# Minibinder variants against the cobalamin biosynthesis protein CobW

A tryptophan near the N terminus of the cobalamin biosynthesis protein CobW marks the site this binder covers. It lies in a loop, beside strands bearing histidine, threonine, leucine, tyrosine and arginine side chains. The 85-residue minibinder meets this surface mainly through its second and third helices.

Target sequence: MTTWNLSETRNHLLICNGSSCLKRHGEEVTLAIREEITKRRADKLIHTTRTRCNGRCADACIVIVYPEGLWYQGVTPELGRTLVRKLLSGEQLEDNLLYSFDRHFQATGISSAGTEKC

Starting binder: SHHGNLDGLLPDADFTEEEVREIMQDAMSIMENARRTGDFRYARLVLSVILRLFEEMLREMRPDSQLARDVRRLMREMRRFMRNN

Co-folded model of the target and the binder:
Amino acid sequence: MTTWNLSETRNHLLICNGSSCLKRHGEEVTLAIREEITKRRADKLIHTTRTRCNGRCADACIVIVYPEGLWYQGVTPELGRTLVRKLLSGEQLEDNLLYSFDRHFQATGISSAGTEKC
Amino acid sequence: SHHGNLDGLLPDADFTEEEVREIMQDAMSIMENARRTGDFRYARLVLSVILRLFEEMLREMRPDSQLARDVRRLMREMRRFMRNN
Repeated sequence: MTTWNLSETRNHLLICNGSSCLKRHGEEVTLAIREEITKRRADKLIHTTRTRCNGRCADACIVIVYPEGLWYQGVTPELGRTLVRKLLSGEQLEDNLLYSFDRHFQATGISSAGTEKC
Repeated sequence: SHHGNLDGLLPDADFTEEEVREIMQDAMSIMENARRTGDFRYARLVLSVILRLFEEMLREMRPDSQLARDVRRLMREMRRFMRNN
């Protein structure tokens, strides 16, 4: 099994396709994001992985941006394309940002709100 | 399904073997790149998500299938990687 060369990767996106009934929409989001990455000649900078949430994701489609740990909910094909453009310009997409789990959880200790959100 | 001899998958799985192997390839790539770059924090975070996904996917695989064996083998490697890095 061959592996991808990620040595120049700056961001890794996990694209979560909700339940099987939402699978088609997640595919459209995945393709839009991948198409935009290729259009911008950024395949070496942004890598994507499709994941599945077996029937449990209420806010399809979810995209998680690493290493920052930014969680976006309700991502559409167009919002996905905007996310790619923002990442490449060094800007942060603010629309649909659910939370920065790593930063929120670690920096604040979620201490004041140390409650898990699902 | 009466033909329930799908290689690796139970009849009602929400994914294909191809989809599982794509995720496996990404997990392997993440580990390999982390070893090369020395940046393990991002790898640990992403791999933990993928590990949970594999745990869920295994419930929809035939436990004695080659796919299930390959996934379990990779999961053991992923767990070892996260312990050591």

All structures here are computer models, and every effect on binding is predicted from them rather than measured. Each candidate adds mutations to the incumbent, the best binder so far, which at first is the starting design.

1. Q25->S shortens a helix 2 glutamine that lies against target T2 and W4 and hydrogen-bonds to the side chain and backbone of T2. Neither the variant nor the incumbent is predicted to be the better binder, so the incumbent stays. Serine keeps only the backbone bond, and binder E32 loses its bond to target T3. The longer side chain's extra contacts appear dispensable.

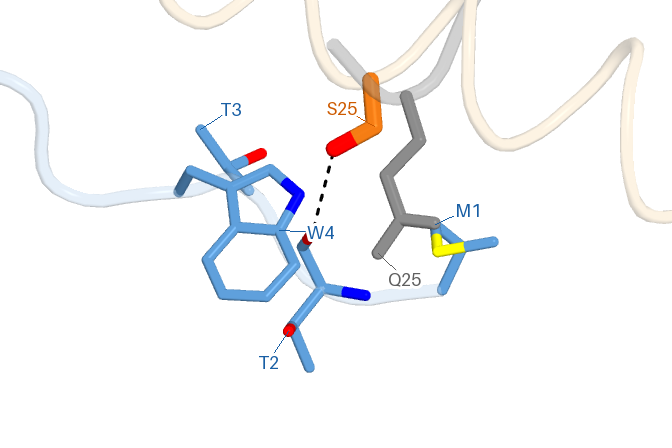
Q25->S beside target M1, T2, T3 and W4, with the old side chain gray, the new one orange and target residues blue. These views use one predicted model apiece and draw its polar contacts as dashes; the text follows the consensus of the predictions, so the two can differ.

2. V46->W enlarges a helix 3 valine that rests on target L14 and Y66. The mutation is predicted to reduce affinity and is dropped. The variant cannot be placed reliably on the target, so its contacts are unknown. An indole ring may simply be too large for the space valine fills.

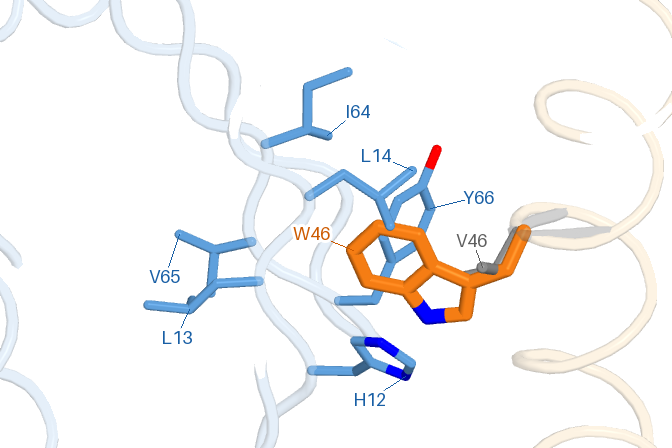
V46->W, overlaid on the incumbent's pose, with target H12, L14, I64 and Y66.

3. L53->N puts an amide in place of a helix 3 leucine that touches target T51 and R52. This candidate is predicted to outperform the incumbent and replaces it. Asparagine preserves both contacts and adds a hydrogen bond to the backbone of target R52. The gain probably comes from pairing with that polar backbone while staying close to leucine in size.

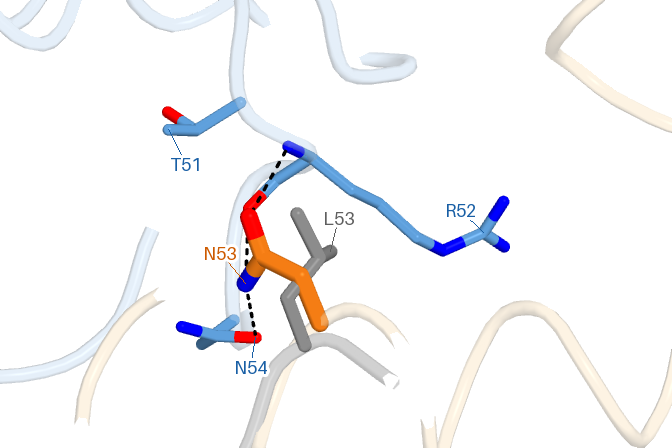
L53->N with target T51, R52 and N54.

4. D26->L + I30->S alters two helix 2 residues. The aspartate hydrogen-bonds to target W4, H47 and T49, and the isoleucine leans on target H12. Adding the pair is expected to weaken binding, and neither is kept. No dependable bound model emerges. Leucine cannot make the aspartate's bonds and serine offers less nonpolar surface, so either could be responsible.

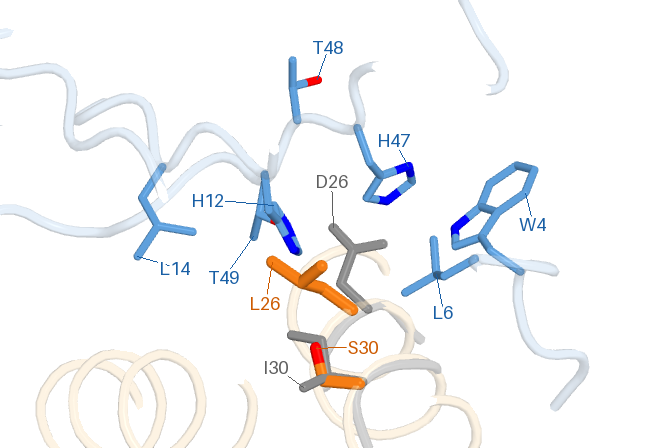
D26->L + I30->S, overlaid on the incumbent's pose, with target W4, H12, H47 and T49.

5. F15->Y adds a hydroxyl to a loop phenylalanine lying against target N17 and R52. The predicted outcome is a loss, so phenylalanine stays. Tyrosine retains only the R52 contact, and the binder shifts, parting its Q25, N33 and V49 from target M1, L6 and L14, respectively. Making room for the hydroxyl may disturb packing well beyond the loop.

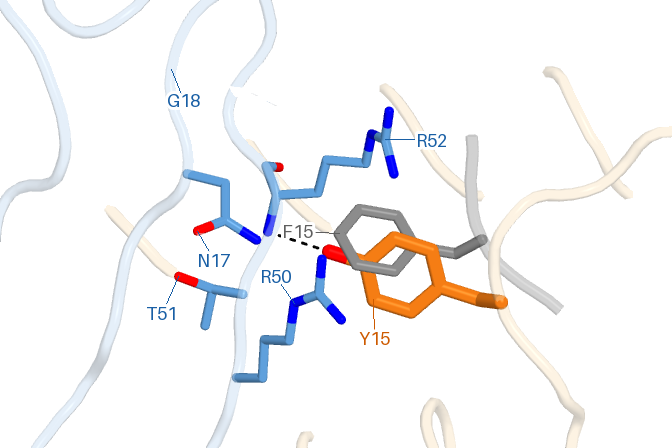
F15->Y with target N17, G18, R50 and R52.

6. D26->Q lengthens and neutralizes the aspartate bonded to target W4, H47 and T49. Relative to the incumbent, predicted binding deteriorates, and the mutation is discarded. The variant's placement is uncertain. Since even a polar substitute falls short, these three target side chains probably favor a short, charged hydrogen-bond acceptor.

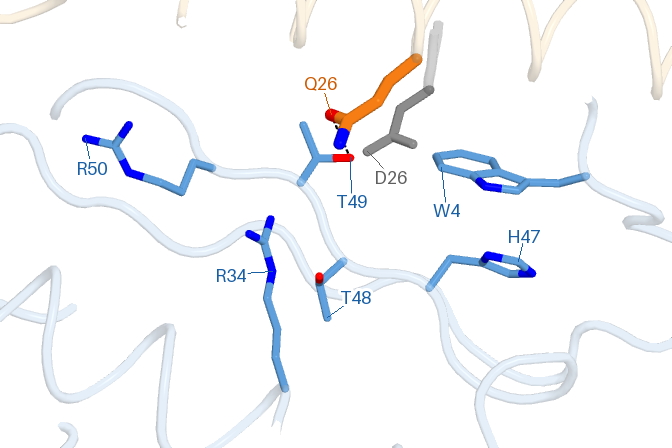
D26->Q with target W4, H47, T48 and T49.

7. V46->M + R52->N changes helix 3 at the valine on target L14 and Y66 and at the binder's own R52, which grazes target N54. Of the two designs, the incumbent is the better predicted binder and remains. Methionine keeps the valine's partners and reaches target H12, asparagine still grazes N54, and binder F15 loses target R52. Crowding at position 46 is plausible, but the two effects are not separated.

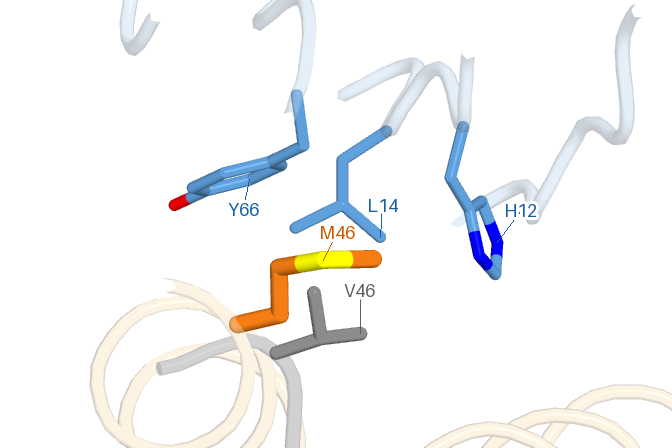
V46->M with target H12, L14 and Y66.

8. D26->W + V46->L replaces the aspartate bonded to target W4, H47 and T49, along with the valine on target L14 and Y66. The pair is predicted to reduce affinity sharply and is rejected. Modelling yields no trustworthy arrangement of the complex. Lost hydrogen bonds and added bulk would fit the earlier results at both positions, though each mutation's share is unknown.

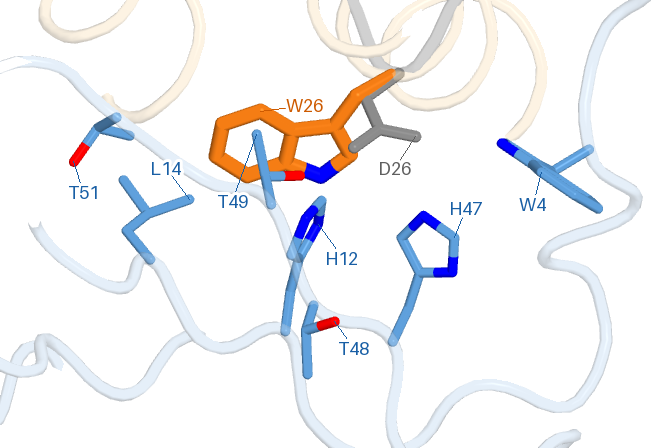
D26->W, overlaid on the incumbent's pose, with target W4, H12, H47 and T49.

9. S29->V replaces a helix 2 serine that touches target W4 and L6 and hydrogen-bonds to the W4 backbone. This candidate roughly matches the incumbent in predicted binding and is not adopted. Valine keeps the packing without the bond. The binder shifts, bringing its L45 onto target F101 while losing contacts with target M1, T3 and H12, so gains and losses may cancel.

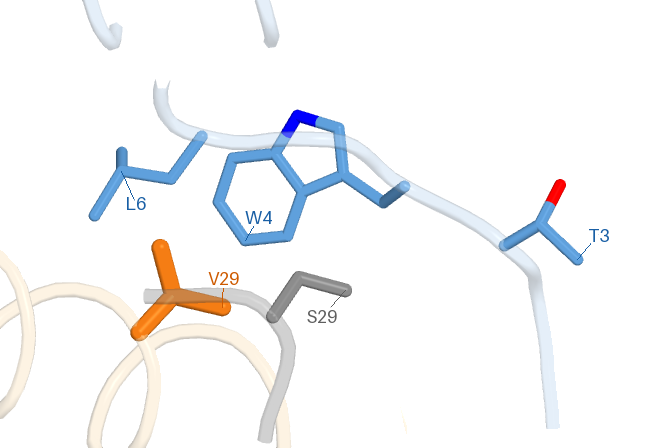
S29->V with target T3, W4 and L6.

10. F15->Y + M57->G changes the phenylalanine on target N17 and R52 and a helix 3 methionine that also lies along that arginine. Together they are expected to make binding weaker, and both are dropped. Tyrosine again loses N17, glycine makes no lasting contact, and the binder shifts. The tyrosine alone could account for a loss, leaving the cost of glycine unresolved.

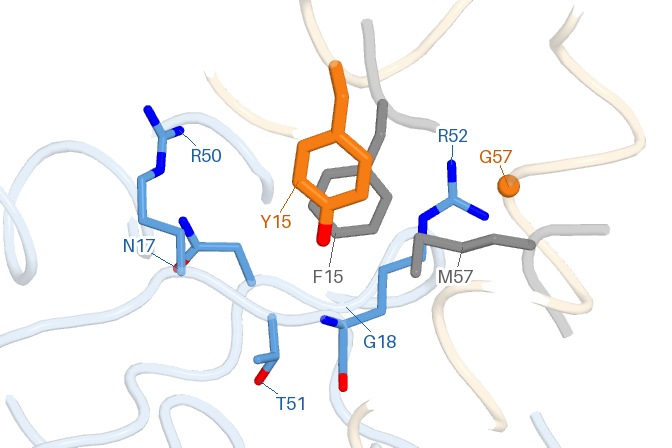
F15->Y + M57->G with target N17, R50 and R52.

11. E32->D shortens a helix 2 glutamate that hydrogen-bonds to target T3. The computed outcome is essentially no change, and glutamate stays. Aspartate makes the same bond, which suggests that a carboxylate can reach this loop threonine from either length of side chain.

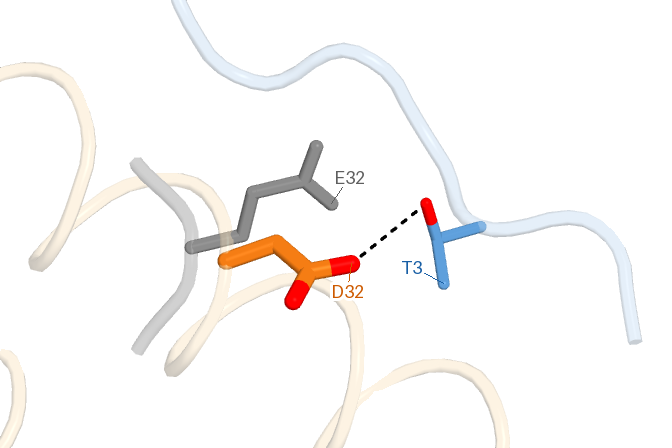
E32->D with target T3.

12. R36->F swaps an aromatic ring for a helix 2 arginine that only brushes target N5 and S7. Predicted binding persists about unchanged, so the incumbent holds. Phenylalanine finds no consistent partner. The position seems too peripheral for the charge or the ring to matter much.

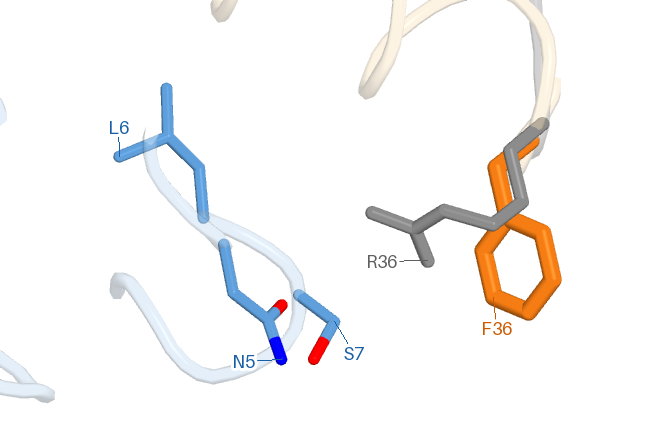
R36->F with target N5, L6 and S7.

13. R52->H changes the binder's helix 3 arginine that skims target N54. Neither design emerges as the better predicted binder, and arginine is retained. Histidine has no stable contact with the target, so little seems to depend on this position. That hints, without proving it, that V46->M causes the loss in candidate 7.

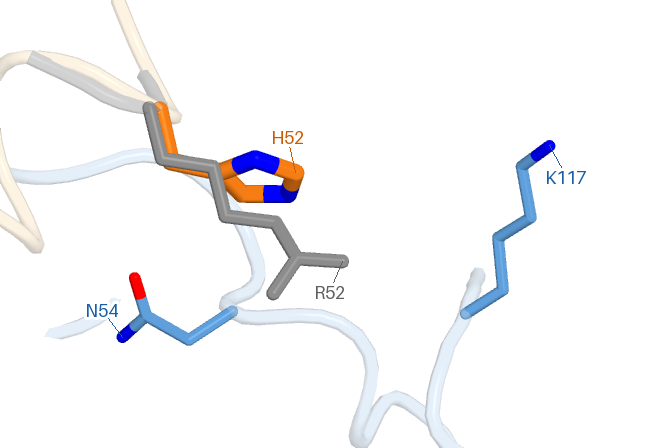
Binder R52->H with target N54 and K117.

14. I30->L moves the branch point of a helix 2 side chain that rests on target H12. The mutation is predicted to boost affinity and joins L53->N in the incumbent. Leucine keeps H12 and also reaches target L6. Its shape probably lets the same nonpolar volume bridge the target's strand and N-terminal loop.

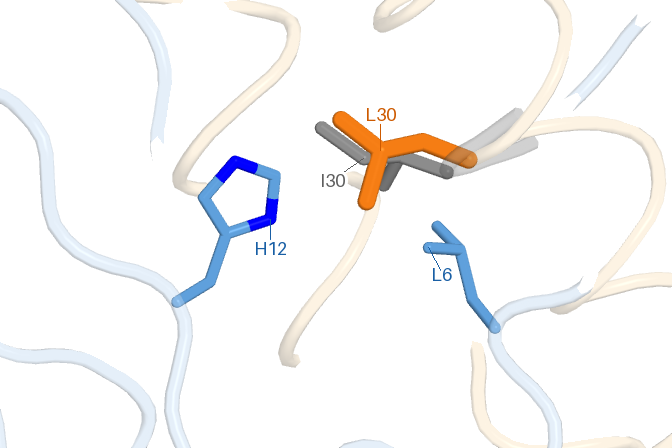
I30->L with target L6 and H12.

15. E19->Q + L45->D removes one negative charge and adds another. The helix 2 glutamate forms a salt bridge with target R50 but sits near the like-charged target E27, and the helix 3 leucine touches target Y66. This candidate outperforms the incumbent in predicted binding, and both mutations carry forward. Glutamine only brushes E27 and R50, while aspartate stays against Y66. Binder F15 gains contact with target R50, and binder Y42 loses its hydrogen bond to target H12. Relief of repulsion may explain the gain, but neither mutation is tested alone.

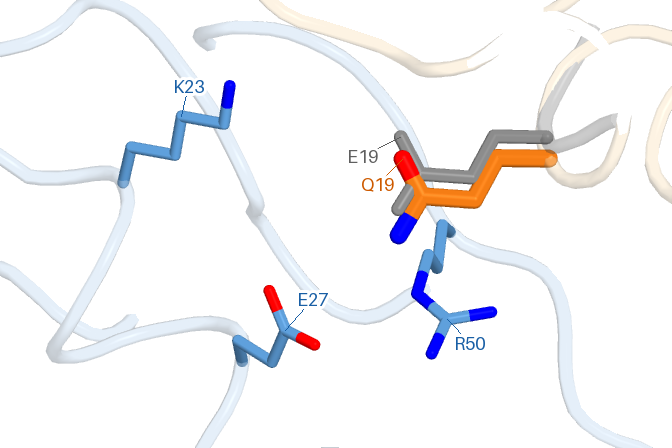
E19->Q with target K23, E27 and R50.

16. N53->W + M57->D alters two helix 3 residues lying against target R52. The asparagine also bonds to that arginine's backbone and touches target T51. The pair is expected to make binding much weaker and is discarded. Tryptophan keeps only the packing against R52. Aspartate forms a salt bridge to it, and binder Y42 regains its bond to target H12, but binder F15 leaves target N17 and R50, and binder E22 loses its salt bridge to R50. The new charge pair apparently cannot repay this wider disruption.

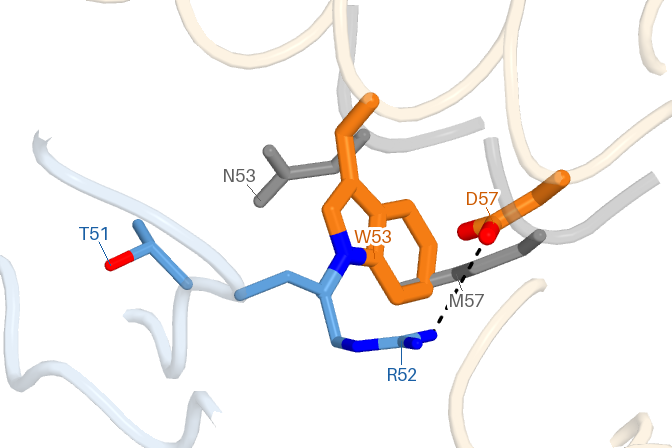
N53->W + M57->D with target T51 and R52.

17. Q25->L + S29->I makes two helix 2 residues nonpolar. The glutamine bonds to target T2 and touches W4, while the serine bonds to the backbone of target W4 and touches L6. The predicted result is a loss, and the incumbent stands. Leucine makes no sustained contact and isoleucine touches only W4. Binder D26 loses its bond to W4, and binder L30 moves from target L6 and H12 onto W4, although binder Y42 gains contacts with L6 and H12. Losing both backbone bonds may loosen the hold on the target's loop, and isoleucine's bulk could also contribute.

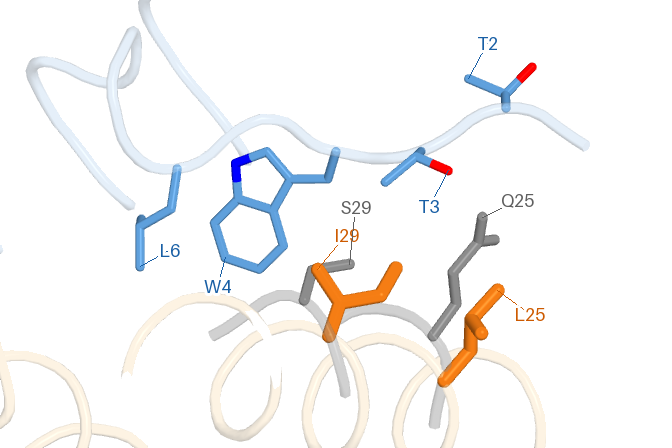
Q25->L + S29->I with target T2, T3, W4 and L6.

The best design overall is candidate 15, which carries E19->Q + I30->L + L45->D + L53->N. It is predicted to bind far better than the starting design, and its interface is modelled with confidence.

Final binder: SHHGNLDGLLPDADFTEEQVREIMQDAMSLMENARRTGDFRYARDVLSVILRNFEEMLREMRPDSQLARDVRRLMREMRRFMRNN

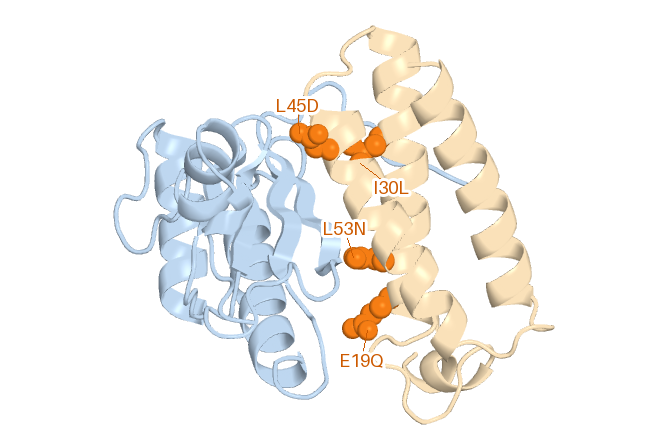
The whole final complex, with the target pale blue, the binder pale orange and side chains that differ from the start as orange spheres.

On binder helix 2, the predictions favor aspartate at 26, bonding to target W4, H47 and T49, and leucine at 30, spanning target L6 and H12. Binder Q25 and S29 bond to the backbone of the target's N-terminal loop. Each tolerates a small substitute, but larger nonpolar residues at both are disfavored. Neutral glutamine at 19, near target E27, is favored together with aspartate at 45 on helix 3.

Elsewhere on helix 3, the predictions favor a compact valine at 46, against target L14 and Y66, and asparagine at 53, bonding to the backbone of target R52. That arginine is further surrounded by binder F15 and M57 and by the acidic binder residues D14, E56 and E60. Binder positions 32, 36 and 52 tolerate the single mutations tried. The changes to avoid are replacing D26, enlarging V46, adding a hydroxyl to F15, and combining a bulky ring at 53 with an acid at 57.